# Design review: a minibinder against an Ignavibacteria peroxiredoxin

Target, thioredoxin-dependent peroxiredoxin from Ignavibacteria: MKIGTHVENFQLKDQFNNKFDLYENLDHDVLLVFYPKDNSPVCTKQLVDYSLNQKELGKFGIRIVGVNIEPVDSHSSFCENNKIDFPVLSDPEKNVSKYFEAINLLGNNKRKLVLVGKDKTIKFERLTLPMFFVDTRQLLDDLRKTQLI

Starting binder, 67 residues: GFENLDFNLTDEETEELYEEYEEEIEEFERYLFSEDYGITEEEYELMKENPGYYFRLFYEWLKRRRQ

The predicted pose of the binder on its target:
Amino acid sequence: MKIGTHVENFQLKDQFNNKFDLYENLDHDVLLVFYPKDNSPVCTKQLVDYSLNQKELGKFGIRIVGVNIEPVDSHSSFCENNKIDFPVLSDPEKNVSKYFEAINLLGNNKRKLVLVGKDKTIKFERLTLPMFFVDTRQLLDDLRKTQLI
Amino acid sequence: GFENLDFNLTDEETEELYEEYEEEIEEFERYLFSEDYGITEEEYELMKENPGYYFRLFYEWLKRRRQ
Repeated sequence: MKIGTHVENFQLKDQFNNKFDLYENLDHDVLLVFYPKDNSPVCTKQLVDYSLNQKELGKFGIRIVGVNIEPVDSHSSFCENNKIDFPVLSDPEKNVSKYFEAINLLGNNKRKLVLVGKDKTIKFERLTLPMFFVDTRQLLDDLRKTQLI
Repeated sequence: GFENLDFNLTDEETEELYEEYEEEIEEFERYLFSEDYGITEEEYELMKENPGYYFRLFYEWLKRRRQ
């Protein structure tokens, strides 16, 4: 999606089966972290890294939210076992993932970062192949280079 | 071709690879984690730090697959 595009609202369930409403959470910028699969080594490394560095991103007004197509029960186990403490959203109908262009031809999530600003626009996007993720240090560098922080 | 790619891909270059090779990339990555290849933790870390190594393996796998 193009930078500056208006983002429509969505509602999904988090790992505790509670409703997450995007617009209600845009009192901060929201980093949507689309990832392929719970419990894969790469996804585990990525989400654990973000969880450990969450306070650093918070200093810049950024909240982390994970998204993939797996059910709430999978996310519940994944987050509990790995101490992932930001919301991880279940998108089993793939509507949100398709909207953000984070679904592949085979119907699985791409590894994609989308920063949605408080003004409901796309501020930043980063796509990687499934085996590669941007860790928090590289993410902060990217955000600084684009003057978003 | 792949042999001329900058190993530090931009988002645009990544999107172009997804558009052209989406099915092959998913198939290749399934293959790497399968028993037929059995990627090691050491090799995974090498690929993470050196994307060029990943693309060389993908390119060679792609060439063989077309046979």

The target site comprised a strand (E125 to L127), the loop following it (T128 to F133), a second loop (N104 to K110), and the helical residues V42 and K45. All structures and outcomes here were computed with a structural model and remain unverified by experiment.

Each mutant was built on and compared with the reference, the best design up to that point. The first reference was the starting binder, which the model could not place reliably on the target.

## E22V/I25W/I39Y/Y44W

Binder E22 and I25 lay in helix 1, I39 in a loop and Y44 in helix 2, none with assignable contacts. The mutant ranked lower. Added hydrophobic and aromatic bulk produced no settled binding mode.

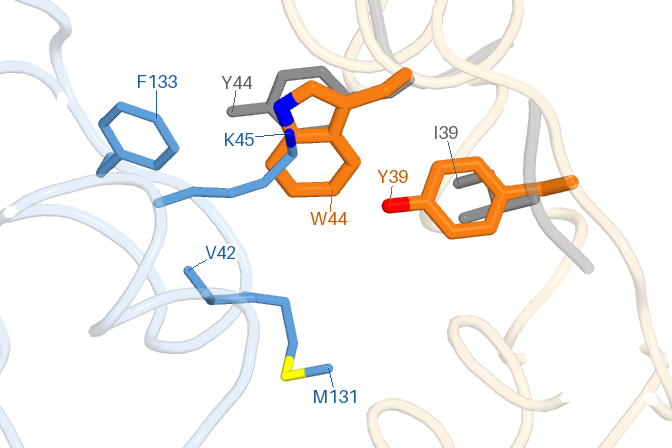
Y44W and I39Y near target V42, K45, M131 and F133, with old side chains gray, new ones orange and target residues blue. Here and below, any dashes link polar atoms that lie close in one sampled model; the text counts only contacts that most of the models share.

## E29K

This mutation reversed a charge in helix 1, where binder E29 had no known partner. Predicted binding was weaker. The placement remained uncertain, so no contact could explain the drop.

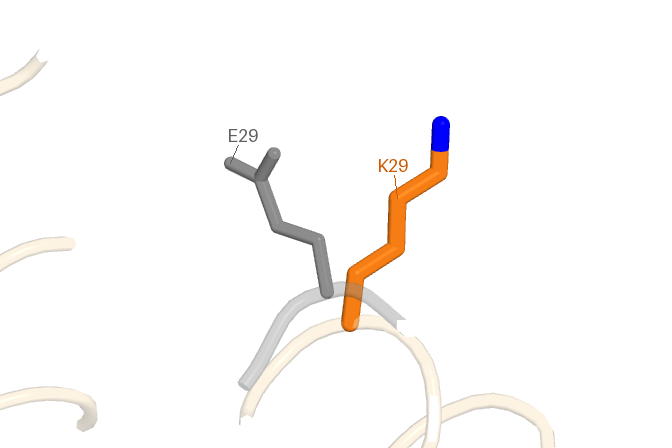
E29K, with no target residue close enough to draw.

## E26F

Another helix 1 glutamate without defined contacts became aromatic. The mutant ranked about level with the reference and still lacked a dependable position, so it was not kept.

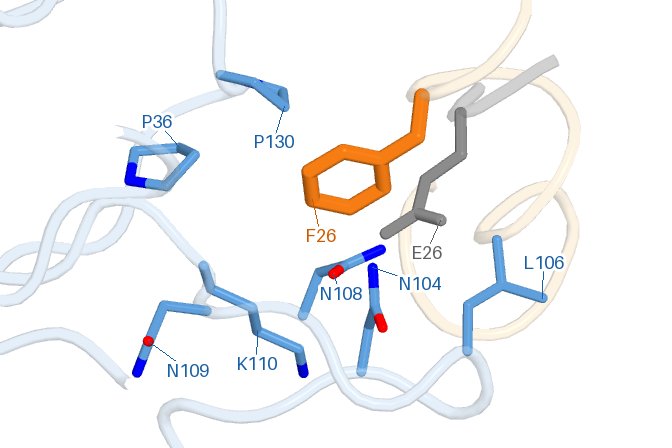
E26F with target N104, L106, N108, K110 and P130.

## D6N/E15Q/E22G/I25T

These mutations removed three acidic groups, one in a loop and two in helix 1, and made helical position 25 smaller and more polar. None of the old residues had established contacts. The mutant was expected to be a weaker binder, and its docking stayed unresolved. Glycine may have loosened the helix, though its effect was not isolated.

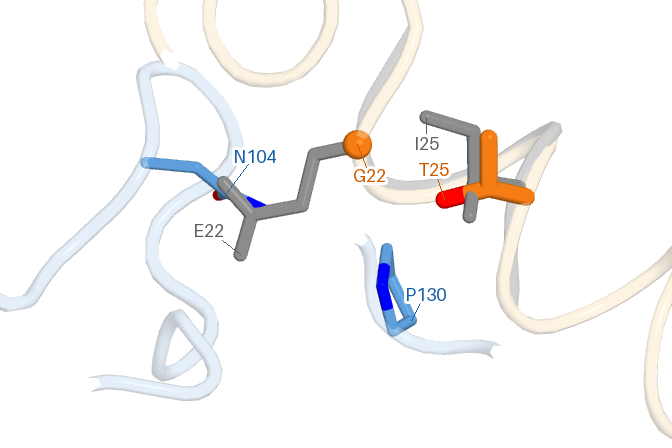
E22G and I25T with target N104 and P130.

## E15P/Y18W/E29D/P51K

Three mutations fell in helix 1 and P51K in helix 3, again at positions with no known partners. The combination ranked lower and gave no trustworthy complex. Proline within helix 1 was a plausible liability, but any of the four could have contributed.

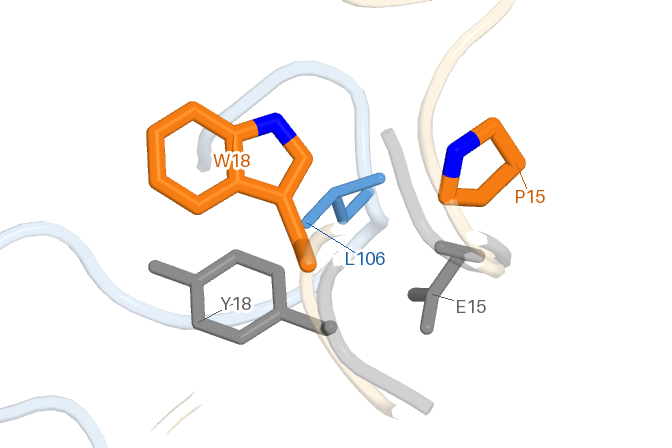
Y18W and E15P with target L106.

## E22D

Binder E22, in helix 1 and without assignable contacts, lost one methylene but kept its charge. Predicted binding was far stronger, and the mutant became the reference.

The binder now had a well-defined position. Its D22 hydrogen-bonded to target N104 and the L105 backbone, and lay against both residues. The shorter side chain probably held the carboxylate at a suitable distance from this loop's hydrogen-bond donors.

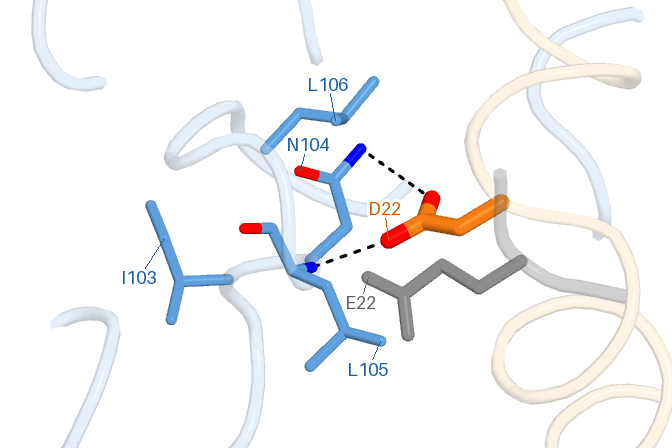
E22D with target I103, N104, L105 and L106.

## E29D

Further along helix 1, binder E29 rested against target M131. Shortening it to aspartate gave a design that ranked higher and was carried forward.

D29 kept the M131 contact. Elsewhere, binder D22 added packing with target L106, while binder D11 lost a salt bridge to target R126. A smaller acid may have let the helix sit more comfortably beside the nonpolar methionine. E29D had also been part of a lower-ranked combination, which evidently said little about its individual worth.

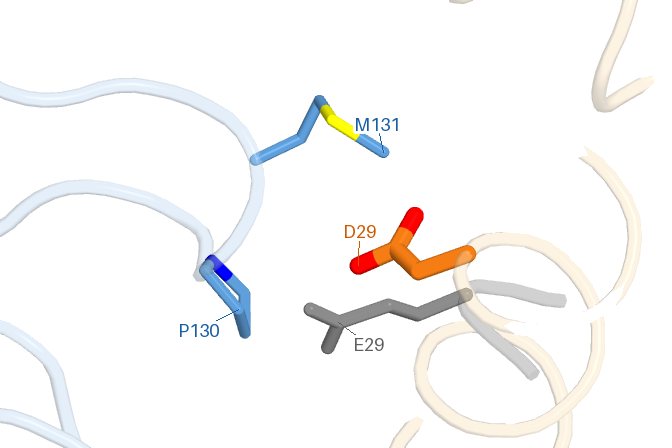
E29D with target P130 and M131.

## T14M

Binder T14, in helix 1, nestled against target L127, T128 and L129. With methionine there, the design was expected to be a much weaker binder.

M14 touched the same three residues, but binder D22 lost its hydrogen bond to target N104 while gaining contact with L105. On target F132, binder M47 and K48 replaced P51. In this background, the longer side chain may have nudged the binder enough to disturb distant contacts.

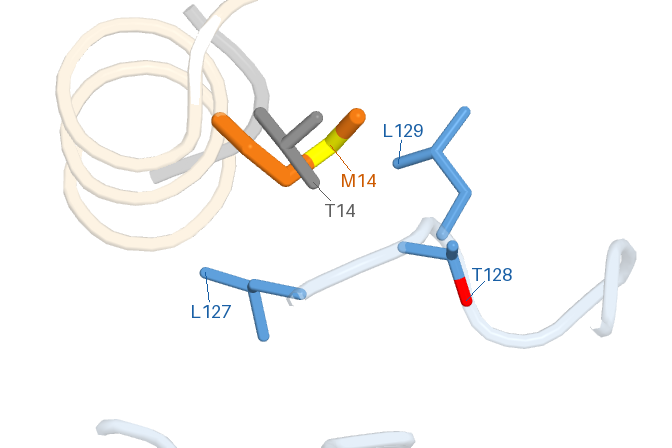
T14M with target L127, T128 and L129.

## F55M

In helix 3, binder F55 packed against target L129. The methionine mutant ranked lower.

M55 only grazed L129, which binder Y54 now contacted, and the hydrogen bond from binder D22 to target N104 disappeared. Binder D11 no longer sat near the like-charged target E125, but that did not compensate. The broad, rigid ring probably covered the leucine better than a flexible chain could.

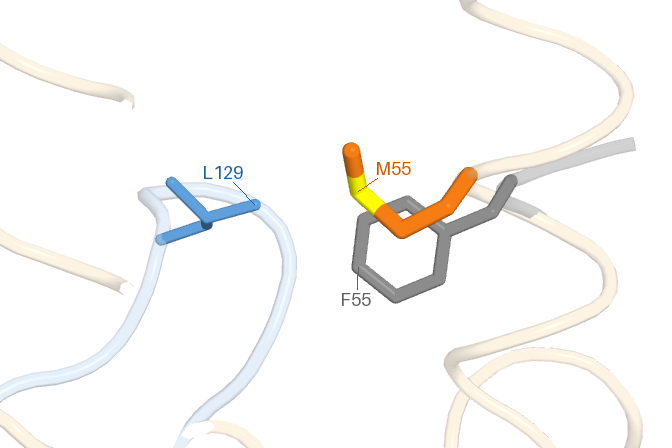
F55M with target L129.

## D11S/T14M/E15D/E41K

In helix 1, binder D11 lay against target R126 and L127, hydrogen-bonded to the L127 backbone and sat near the acidic E125. Binder T14 contacted target L127 to L129, and binder E15 touched L127 and formed a salt bridge with target K110. In helix 2, binder E41 paired with target K45.

Predicted binding fell sharply, and the model could no longer place the binder. E41K put a positive charge where an acid had met a lysine, and T14M had already fared badly alone, but the blame could not be divided.

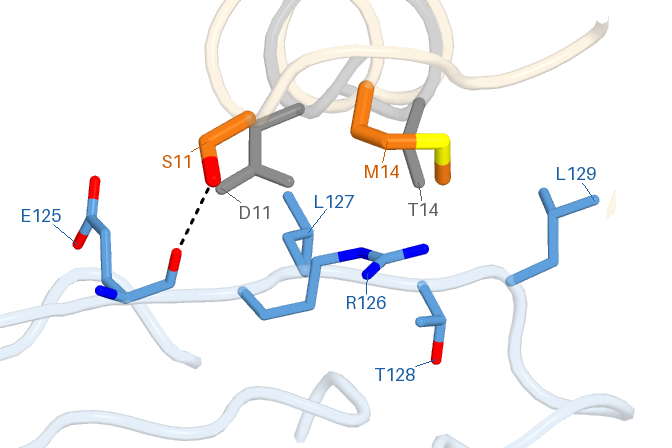
T14M and D11S with target E125 through L129.

## L9Y/L17F/Y18H/D22N

Binder L9, in a loop, had no consistent partner. In helix 1, L17 touched target L129, while Y18 spanned target K110 and L127 to P130 and hydrogen-bonded to the R111 and T128 backbones. Binder D22 engaged target N104 to L106.

The mutant ranked far lower, with no reliable docking left. Shrinking the widely connected tyrosine and neutralizing the aspartate were both likely costs, though neither was tested separately.

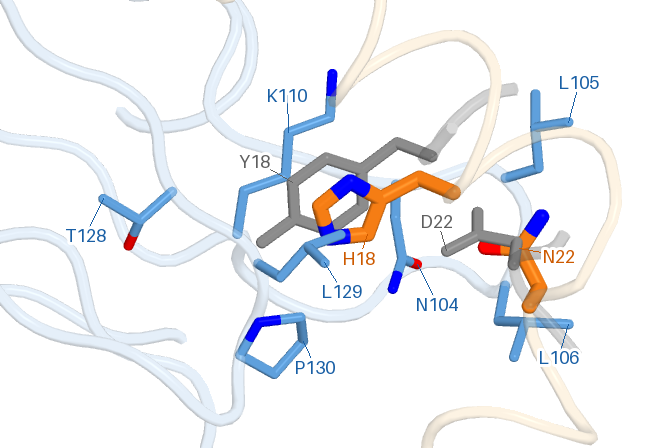
Y18H and D22N with target N104 to L106, K110 and T128 to P130.

## L32F

Binder L32, in helix 1, leaned on target M131. Phenylalanine made predicted binding much weaker.

F32 still met M131, and binder M47 joined it, so the contacts did not explain the loss. The ring may have fitted poorly in a space suited to leucine.

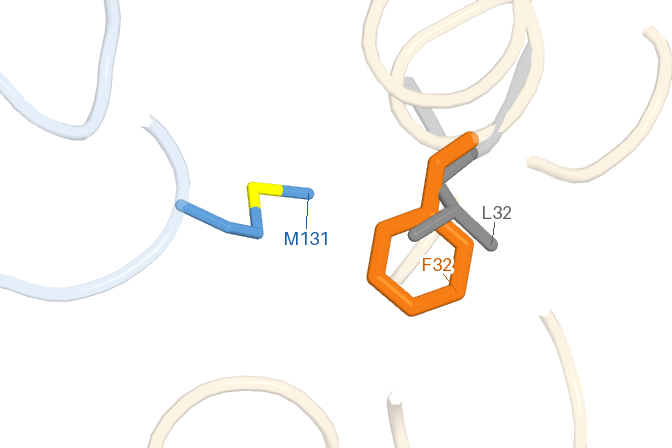
L32F with target M131.

## E41D

This mutation shortened the helix 2 acid that paired with target K45. The ranking hardly moved, and the reference was retained.

D41 preserved the salt bridge. Binder E45 lost its own bridge to that lysine, and binder D22 gained contact with target L105. Either acid length appeared adequate, perhaps because lysine is flexible.

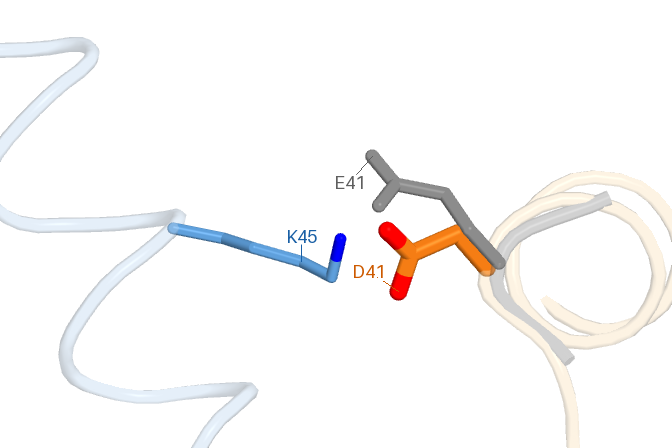
E41D with target K45.

## T14F

Binder T14, against target L127 to L129, was replaced by an aromatic residue. The design was expected to be a far weaker binder and had no dependable placement. As with methionine, extra bulk here seemed hard to accommodate in this reference.

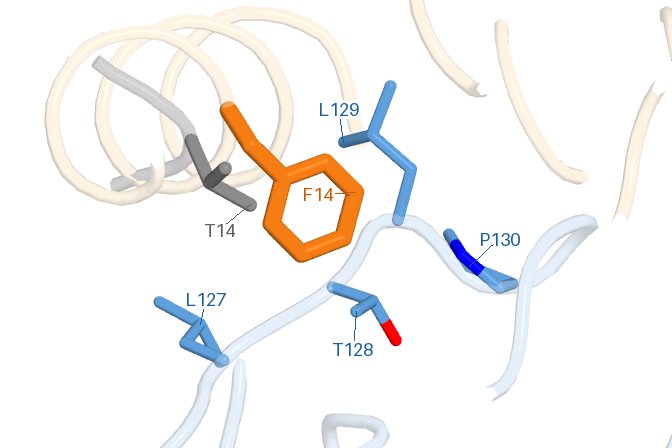
T14F, overlaid on the reference pose, with target L127 through P130.

## D22K

Binder D22 hydrogen-bonded to target N104 and the L105 backbone and touched L106. With lysine in its place, the mutant ranked lower.

K22 only brushed target K37 and N108, and the binder shifted. Binder E19 picked up a hydrogen bond to target N104, while binder D11 left target R126 and the L127 backbone for L129. A long, positive side chain presumably could not replace a short hydrogen-bond acceptor.

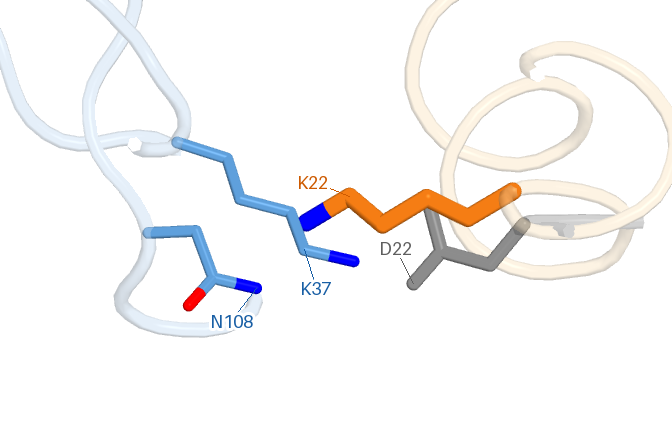
D22K with target K37 and N108.

## P51L

Binder P51, in helix 3, sat against target F132. Predicted binding was weaker with leucine.

L51 kept that contact and binder M47 also reached F132, but binder E45 lost its salt bridge to target K45. Proline may have helped set the local backbone geometry, which added hydrophobic surface could not replace.

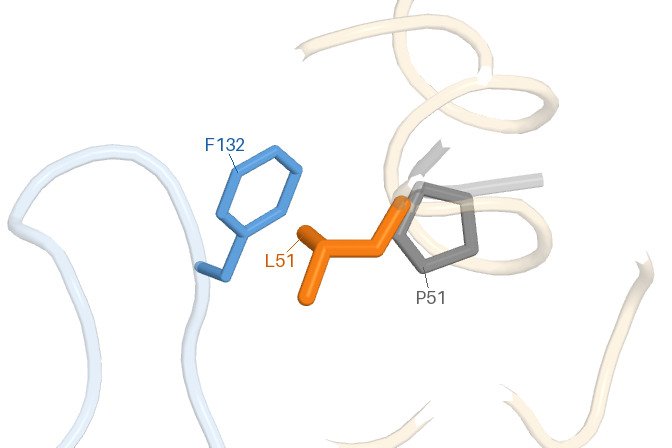
P51L with target F132.

## T14M/E15K/E27M/F33H

All four mutations lay in helix 1. Binder T14 contacted target L127 to L129, and E15 touched target L127 and paired with K110. Binder E27 had no regular partner, while F33 covered target P41, V42 and M131. The mutant ranked higher and became the reference.

M14 retained the threonine's contacts, K15 formed a salt bridge with target E125, M27 reached target L106, and H33 kept only M131. Binder D22 now paired with target K110, and both D22 and binder E23 packed against target L105. Binder D11 lost its contacts with target R126 and the L127 backbone, along with its unfavorable proximity to E125.

Better charge pairing and wider coverage of the target's leucines may have produced the gain, but no single mutation could be credited. T14M, so costly alone, was at least tolerable with these partners.

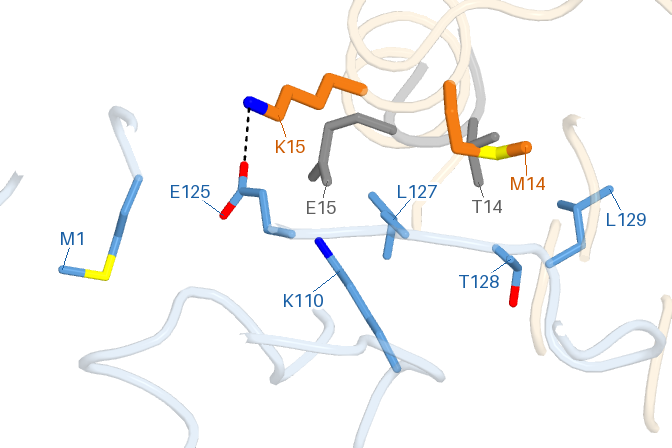
T14M and E15K with target K110, E125 and L127 to L129.

## E23V

Binder E23, in helix 1, lay across target L105 and L106. Predicted binding was essentially unchanged with valine, and the mutation was not adopted. V23 touched the same leucines, suggesting that the glutamate had served mainly through its carbon chain.

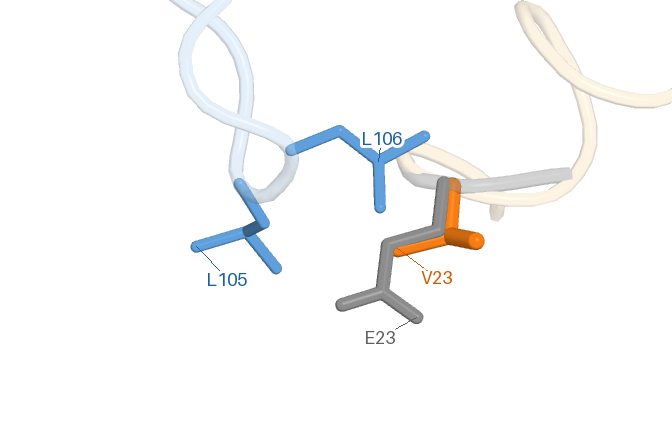
E23V with target L105 and L106.

## L32Q

Binder L32, still against target M131, became a polar residue of similar size. The mutant ranked far lower, and its position on the target became uncertain. Together with L32F, this suggested that the spot needed both leucine's nonpolar character and its shape.

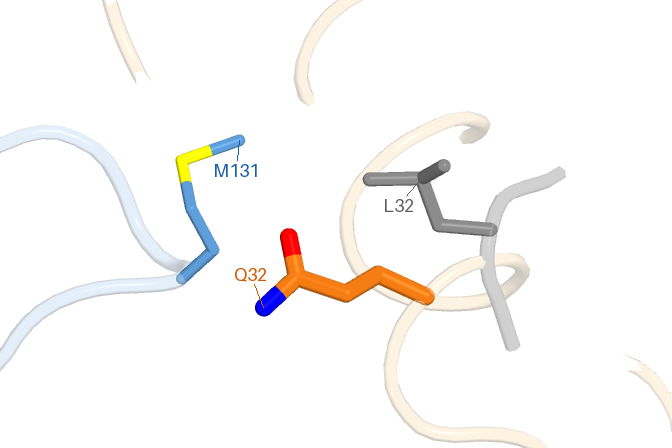
L32Q with target M131.

## The resulting design

The best design carried T14M/E15K/E22D/E27M/E29D/F33H. It ranked far above the starting binder, and its predicted interface was well defined.

Its sequence: GFENLDFNLTDEEMKELYEEYDEEIEMFDRYLHSEDYGITEEEYELMKENPGYYFRLFYEWLKRRRQ

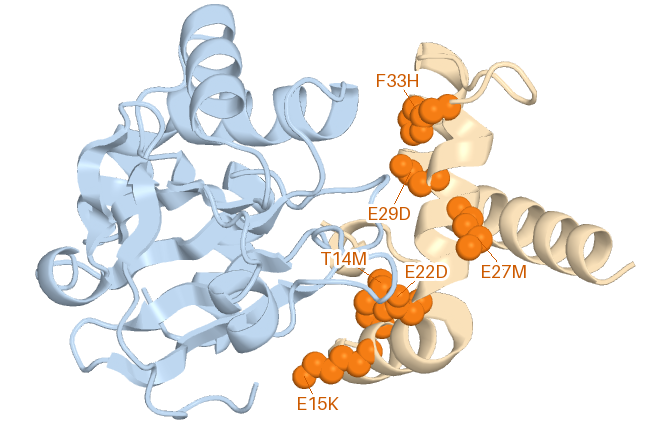
The whole complex, with the target pale blue, the binder pale orange and side chains differing from the start as orange spheres.

## What the target wants from a binder

The predictions favored a helix bridging the target's two loops. At target N104 and L105, the clearest preference was for aspartate at binder position 22, over either glutamate or lysine. Binder E26 added hydrogen bonds to target N104 and N108, and M27 and either glutamate or valine at 23 covered L106. Binder Y18 reached target K110, L127 and T128, though it was never varied alone.

Along target L129 to F132, the predictions favored closely fitted side chains: leucine at binder position 32 against M131, phenylalanine at 55 against L129, aspartate over glutamate at 29, and proline over leucine at 51. Binder I25, H33, I39, Y44, M47, K48 and Y54 completed that surface. The modelled salt bridges joined binder K15 to target E125, binder D22 to target K110, and an acid at binder position 41, of either length, to target K45.

The predictions argued against an aromatic or polar replacement at binder position 32, methionine at 55, and enlarging position 14 on its own. Methionine at 14 was favored only as part of T14M/E15K/E27M/F33H, so those mutations are best carried together.